The binder covers a stretch of β-strands, with neighboring loops and short helical segments, on a TonB C-terminal domain-containing protein from Bacteroidota.

Target sequence: MKAYIPVVMVVGLSGCRSMFAADEYSGFRDEISRTISYPEFARKNYLEGIVNVDISTDKSGRVLVFESNATHPGLLEYVIDQIKRIVLIGTEFSEKQFRLILKFIMY

Starting binder, an 83-residue minibinder: QPNLPAVEFVVYIPPNPPEQDDSLPGLQRRLAIQQQHLREAEEAAARNARSDPGFAEEPAEFARRILRRIRRLRRQIRRARAA

Predicted structure:
């Protein structure tokens, strides 16, 4: 059985935000919320989907993707590109592994 | 692997989606787009059933959402043709 901490956020414009209280992932949640929005190509094509990314961080907090899949390759490319731009500073982000699940939902 | 902590985000489209063309040709284009997305979601569900069974249900759930949208579009097309 997989264990995960579900976080649901409703975003009225671009971006997403975590609804859960702070925990050891809160800084990462903030970065994802600032970085990931509903991309224009998906909006224009009424595209929904799920992207899964398994992430590891090194000693400096650099984010590495070691597994990924998605229901649509364009969403996967978008998410991977955005994640590569994230820079995490602090020892709490060092040498962590976790799964990121992004659901792109229309009404 | 099977016990990785998971963080889930839901990225919602804004309340004012792109302007939709509700003419018959516009509805037909939207139907074709959704039919393509259905095929992609079904393919993803099949892949995940083989390689990541714990994750296969989510793409299948998305396929069901797309099917509901397709049914709605087909009703709208029927109404547009009757008018």
């Amino acid at each position: 059985m997989k264990a995960y901490i579900p976080v649901v956020m409703v975003v009225g414009l671009s971006g997403c935000r975590s609804m859960f209280a702070a925990d050891e992932y809160s800084g990462f949640r903030d970065e994802i919320s600032r970085t990931i929005s509903y991309p224009e190509f998906a909006r224009k094509n009424y595209l929904e989907g799920i992207v899964n990314v398994d992430i590891s961080t090194d000693k400096s907090g650099r984010v590495l993707v070691f597994e990924s899949n998605a229901t649509h390759p364009g969403l996967l490319e978008y998410v991977i590109d955005q994640i590569k731009r994230i820079v995490l500073i602090g020892t709490e982000f060092s040498e962590k592994q976790f799964r990121l699940i992004l659901k792109f939902i229309m009404y | 692997q099977p016990n990785l902590p998971a963080v889930e985000f839901v990225v919602y489209i804004p309340p004012n989606p792109p302007e939709q063309d509700d003419s018959l040709p516009g509805l037909q284009r939207r139907l074709a787009i959704q039919q393509q997305h259905l095929r992609e979601a079904e393919e993803a569900a099949a892949r995940n059933a083989r390689s990541d069974p714990g994750f296969a249900e989510e793409p299948a759930e998305f396929a069901r959402r797309i099917l509901r949208r397709i049914r709605r579009l087909r009703r709208q097309i029927r109404r547009a043709r009757a008018a």

All structures and binding outcomes here are computer predictions rather than measurements. Each variant edits the binder and is compared with the reference, the best design so far. Edits carry forward only when their variant becomes the reference.

What happens with Leu4 to Glu and Glu40 to Tyr?

Result: Predicted binding is about unchanged. Loop position 4 trades packing against target Asp54, Gln97 and Phe98 for a salt bridge to Lys96, while Tyr40, on the binder's first helix, meets target His72 and Pro73. The binder also shifts, so gains and losses may cancel.

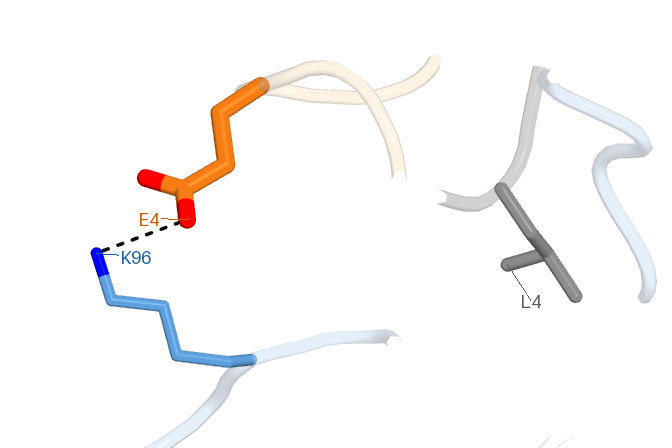
Leu4 to Glu near target Lys96, with the old side chain gray, the new orange and target residues blue. Dashes in these pictures mark polar contacts in a single prediction; the text goes by what most predictions agree on, which may be fewer bonds.

What does Asn16 to Glu do?

Result: The modelled interaction holds level. This loop residue only grazes target Arg43, and glutamate finds no lasting partner.

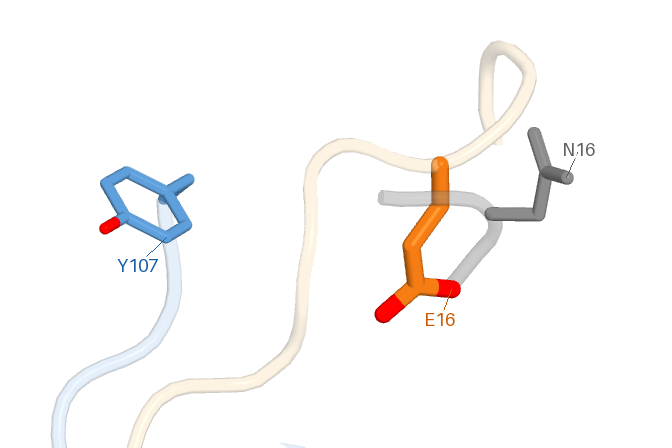
Asn16 to Glu, with target Tyr107.

How do Tyr12 to Lys and Phe62 to Ile fare together?

Result: A predicted gain, and a new reference. Loop position 12 gives up packing against target Met9 and Ile105. On the binder's second helix, Ile62 keeps target Gly49 and Ile50, exchanging Glu48 and Ile105 for Thr71. Neither edit can be credited alone.

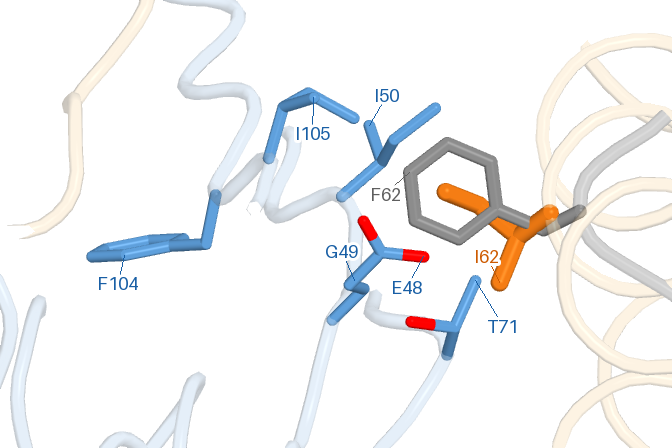
Phe62 to Ile beside target Gly49, Ile50 and Thr71.

Does shortening a second-helix side chain, Glu58 to Asp, matter?

Result: The edit is computed to be neutral. Aspartate stays against target Ile50 and adds a salt bridge to Lys103, without evident benefit.

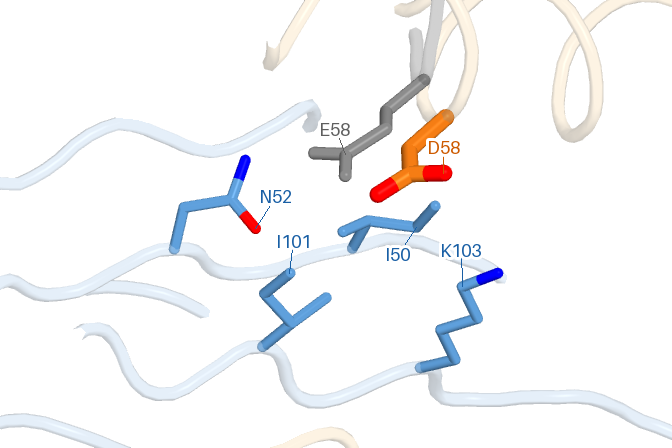
Glu58 to Asp beside target Ile50 and Lys103.

What about removing the charge, with Glu58 to Leu?

Result: Again the prediction hardly moves. Leucine also rests on target Ile50, suggesting that charge matters little here.

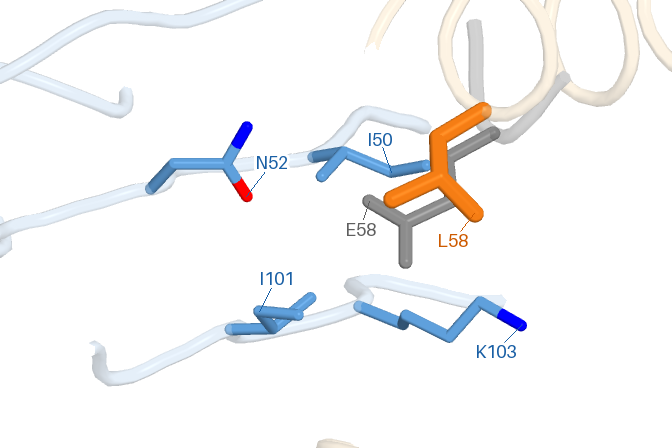
Glu58 to Leu beside target Ile50 and Ile101.

What follows from Glu61 to Ser with Arg65 to Phe, on the same helix?

Result: The modelled interaction gets weaker. Binder Glu61 has little contact to lose, but Arg65 forms a salt bridge with target Glu48, lies against Ile105 and hydrogen-bonds to the Met106 backbone. Phenylalanine can make neither polar bond, the likelier cause.

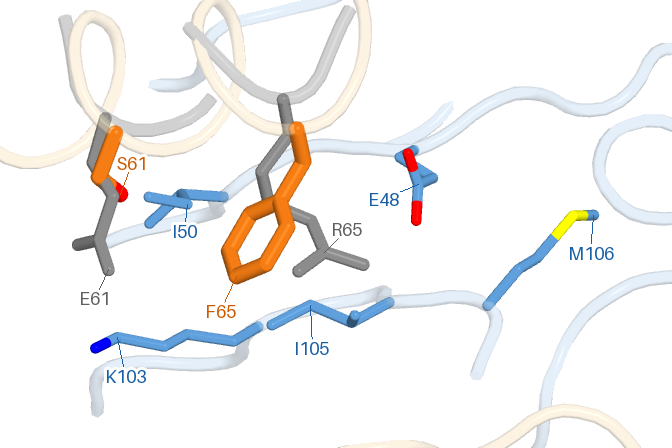
Arg65 to Phe and Glu61 to Ser, with target Glu48, Lys103 and Met106.

How does a polar loop edit, Ile13 to Gln, turn out?

Result: A large predicted gain makes this the reference. Isoleucine lies against target Tyr38, Arg43 and Met106; glutamine keeps Tyr38 and hydrogen-bonds to Arg43 and the Ile105 backbone. Its amide apparently satisfies polar groups that a hydrocarbon cannot. Binder Lys12 also gains a backbone bond to target Tyr38.

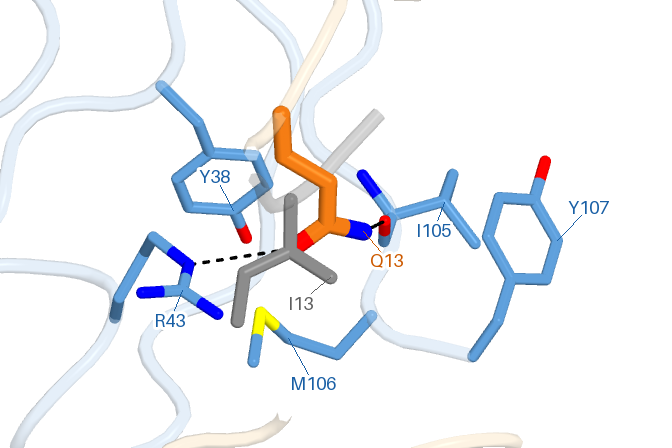
Ile13 to Gln among target Tyr38, Arg43 and Ile105.

What comes of Arg47 to Tyr, on the first helix?

Result: No appreciable predicted change. Tyrosine loses arginine's hydrogen bond to the target Ala70 backbone, though new bonds elsewhere, to target His72 and Asn69, may compensate.

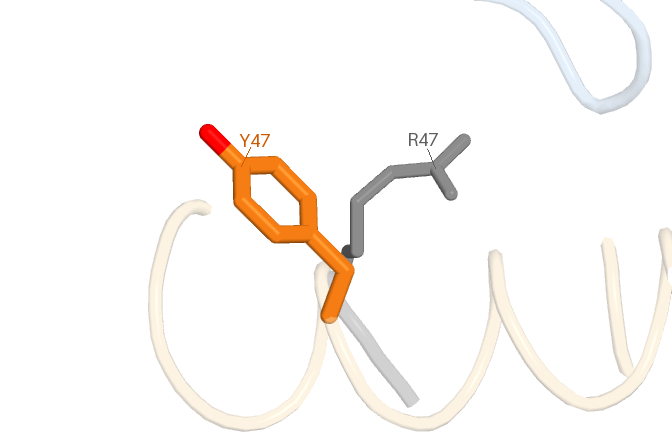
Arg47 to Tyr, with no target residue close enough to draw.

And Phe9 to Ile, in the binder's strand?

Result: The edit is computed to be favorable, and the variant becomes the reference. Both residues touch target Ile32, Leu100 and Leu102 and pair with the backbone of Ile101 and Lys103, while target Arg29 replaces Ser33 as a contact. Isoleucine's branched shape suits strands and may fit this hydrophobic patch better.

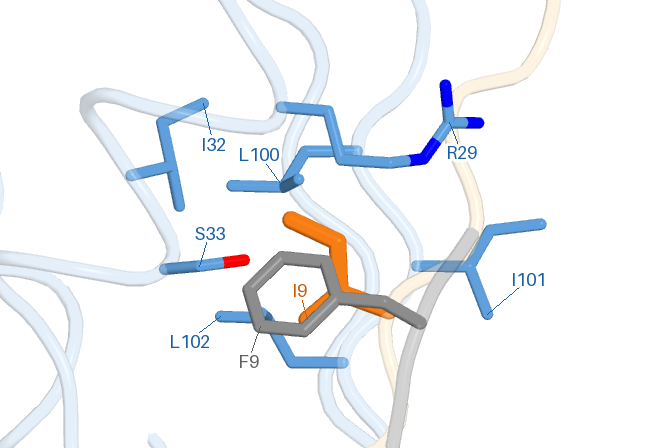
Phe9 to Ile among target Arg29, Ile32, Leu100 and Leu102.

What is the effect of Pro18 to Gln?

Result: The modelled interaction gets much weaker. This loop proline nestles against target Arg43, Lys44, Tyr46 and Met106, and glutamine holds none of them. Binder Gln13 also loses its bond to target Arg43, so the rigid ring probably helps position the loop.

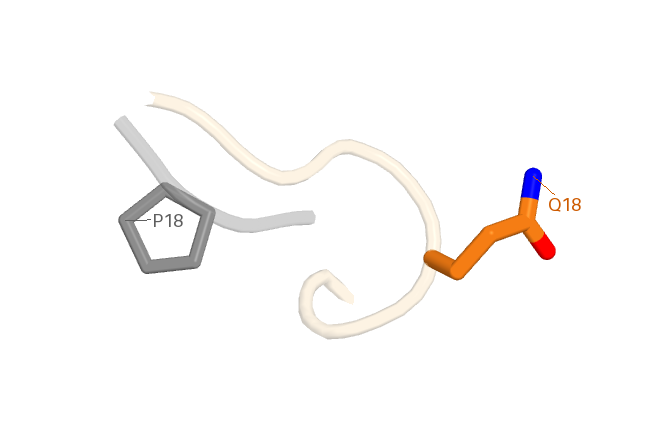
Pro18 to Gln, with no target residue near enough to show.

How does Ile62 to Thr compare?

Result: A large predicted loss. Threonine leaves target Gly49 and Ile50, contacting only Thr71. Smaller and more polar, it probably covers this patch poorly.

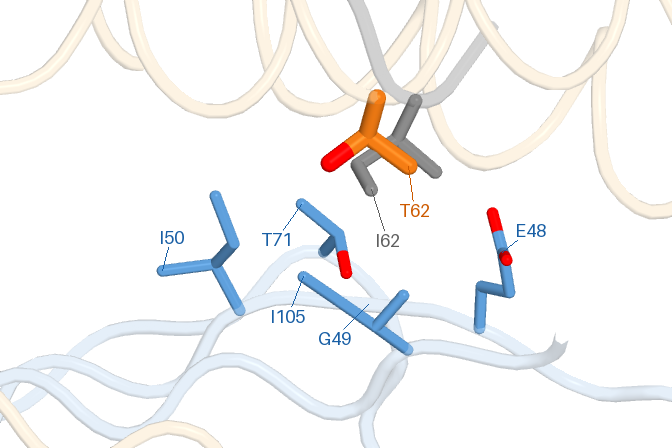
Ile62 to Thr, with target Gly49, Ile50 and Thr71.

What does an added hydroxyl do, in Phe55 to Tyr?

Result: Computed binding stays about the same. This second-helix ring remains against target Asn52, and a new hydrogen bond to Arg99 may merely replace one to water.

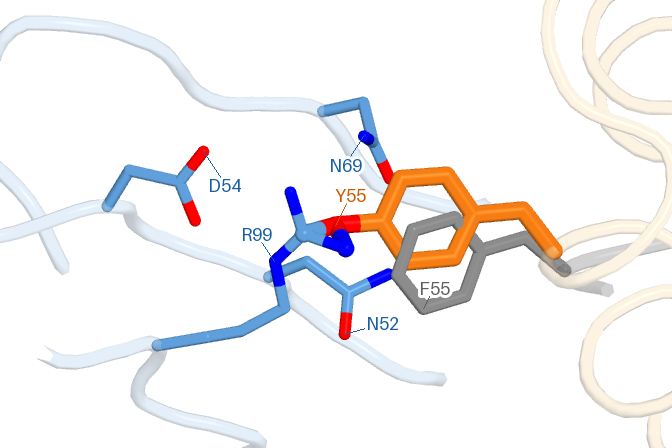
Phe55 to Tyr beside target Asn52 and Arg99.

What if Leu4 to Ala accompanies Glu58 to Asp?

Result: The pair is computed to be strongly unfavorable. Alanine scarcely reaches the target patch of Asp54, Gln97 and Phe98 that leucine covers, while position 58 makes only glancing contact either way. Since aspartate was neutral earlier, suspicion falls on alanine, which, unlike glutamate at position 4, finds no substitute partner.

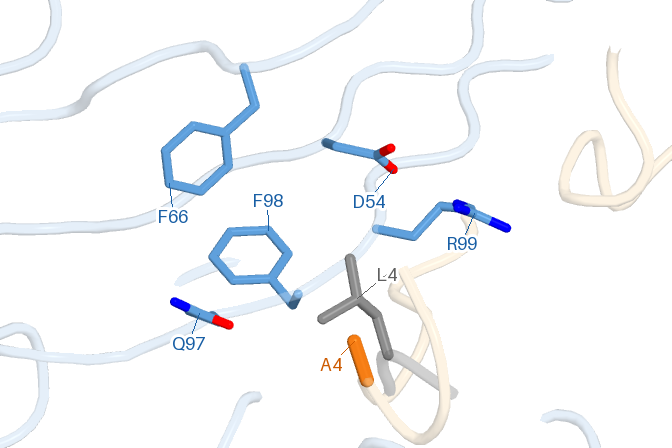
Leu4 to Ala, with target Asp54, Gln97 and Phe98.

How does the strand take Glu8 to Phe?

Result: A predicted loss. The ring lies against target Ile101 and Lys103 but forfeits the salt bridge to that lysine, suggesting that packing cannot replace charge pairing here.

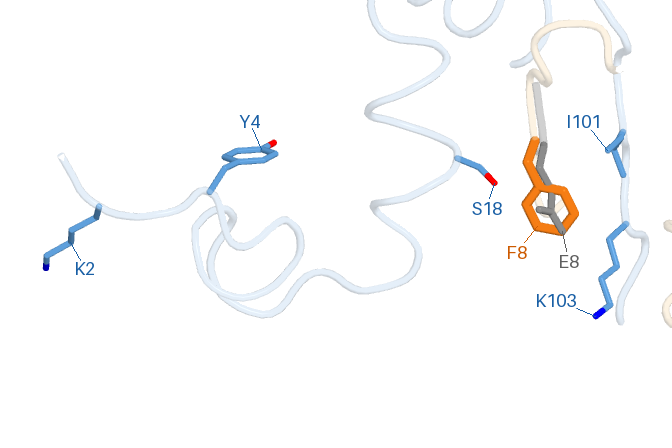
Glu8 to Phe beside target Ile101 and Lys103.

What about Pro59 to Ala, in the second helix?

Result: The modelled interaction gets stronger, giving a new reference. Direct contact does not explain it, since alanine touches target Thr71 less. Removing proline may let the helix settle: binder Phe55 now reaches target Ala70, and binder Asn48 hydrogen-bonds to target Asn69.

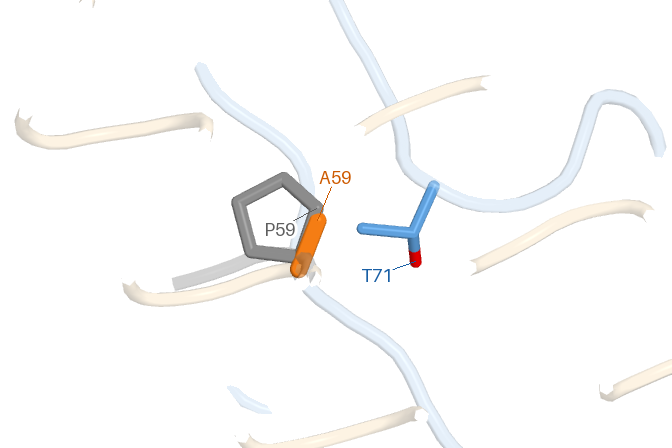
Pro59 to Ala near target Thr71.

Where do Val10 to Ser and Arg65 to Ala lead?

Result: To a large predicted loss. Strand position 10 only brushes the target either way, whereas Ala65 abandons target Glu48, Ile105 and Met106. The arginine is again implicated, though not isolated.

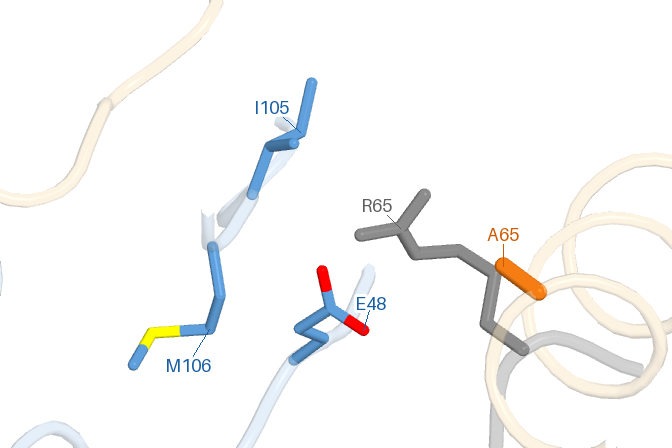
Arg65 to Ala, with target Glu48, Ile105 and Met106.

How do Glu58 to Leu and Ile62 to His combine?

Result: They are computed to be unfavorable. Leucine swaps a salt bridge with target Lys103 for packing against Ile50 and Ile101. Histidine keeps isoleucine's partners, adding target Thr71 and a bond to the Glu48 backbone. These contacts do not readily explain the outcome, but leucine's earlier neutrality suggests that histidine is the poorer fit.

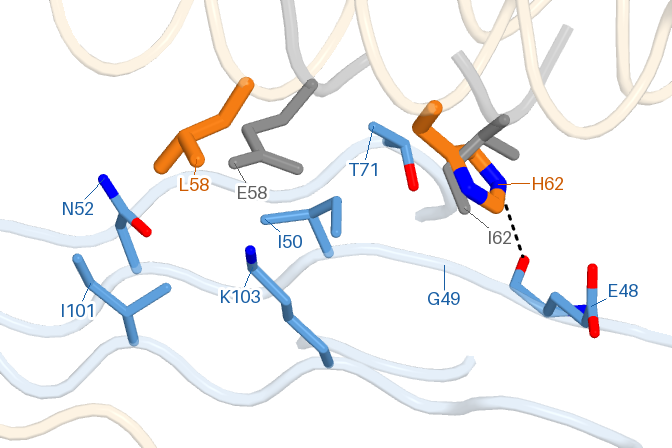
Ile62 to His and Glu58 to Leu, with target Glu48, Ile50 and Lys103.

What do Pro5 to Asn and Arg69 to Glu bring?

Result: The modelled interaction weakens. Loop position 5 keeps its contacts and adds a hydrogen bond to target Tyr25. Position 69, on the second helix, loses target Tyr46 and the salt bridge to Glu48. Reversing the charge near that acid is the more plausible cause.

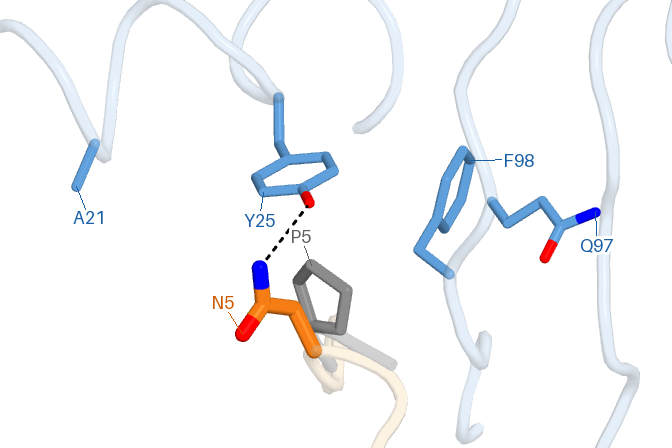
Pro5 to Asn near target Tyr25 and Phe98.

The best design overall carries Tyr12 to Lys, Phe62 to Ile, Ile13 to Gln, Phe9 to Ile and Pro59 to Ala. It shows a large predicted gain over the start, with a confidently modelled interface.

Its sequence: QPNLPAVEIVVKQPPNPPEQDDSLPGLQRRLAIQQQHLREAEEAAARNARSDPGFAEEAAEIARRILRRIRRLRRQIRRARAA

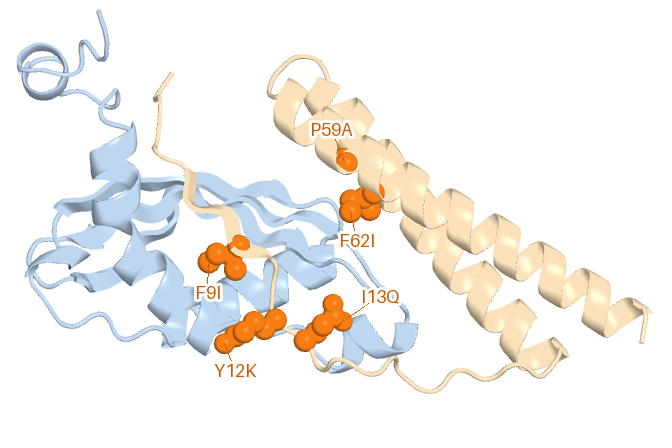
The final complex, target pale blue and binder pale orange, with side chains that differ from the start as orange spheres.

The predictions favor a binder strand paired with target Arg99 through Lys103, with a branched hydrophobic residue at binder position 9 and an acid at 8 facing target Lys103. In the binder's following loop, they favor a hydrogen-bonding amide at 13 and proline at 18, both against target Arg43. That loop seems sensitive even to distant edits: once the backbone bond from binder Lys12 to target Tyr38 appears, every variant with a predicted loss lacks it.

On the binder's second helix, the predictions favor alanine over proline at 59, isoleucine at 62 against target Gly49 and Ile50, and, judging from paired edits, arginines at 65 and 69 beside target Glu48. Binder positions 16, 47, 55 and 58 tolerate the single edits tried. The models argue against polar residues at 62, removing the charges that face target Glu48, and probably trimming binder Leu4 to alanine.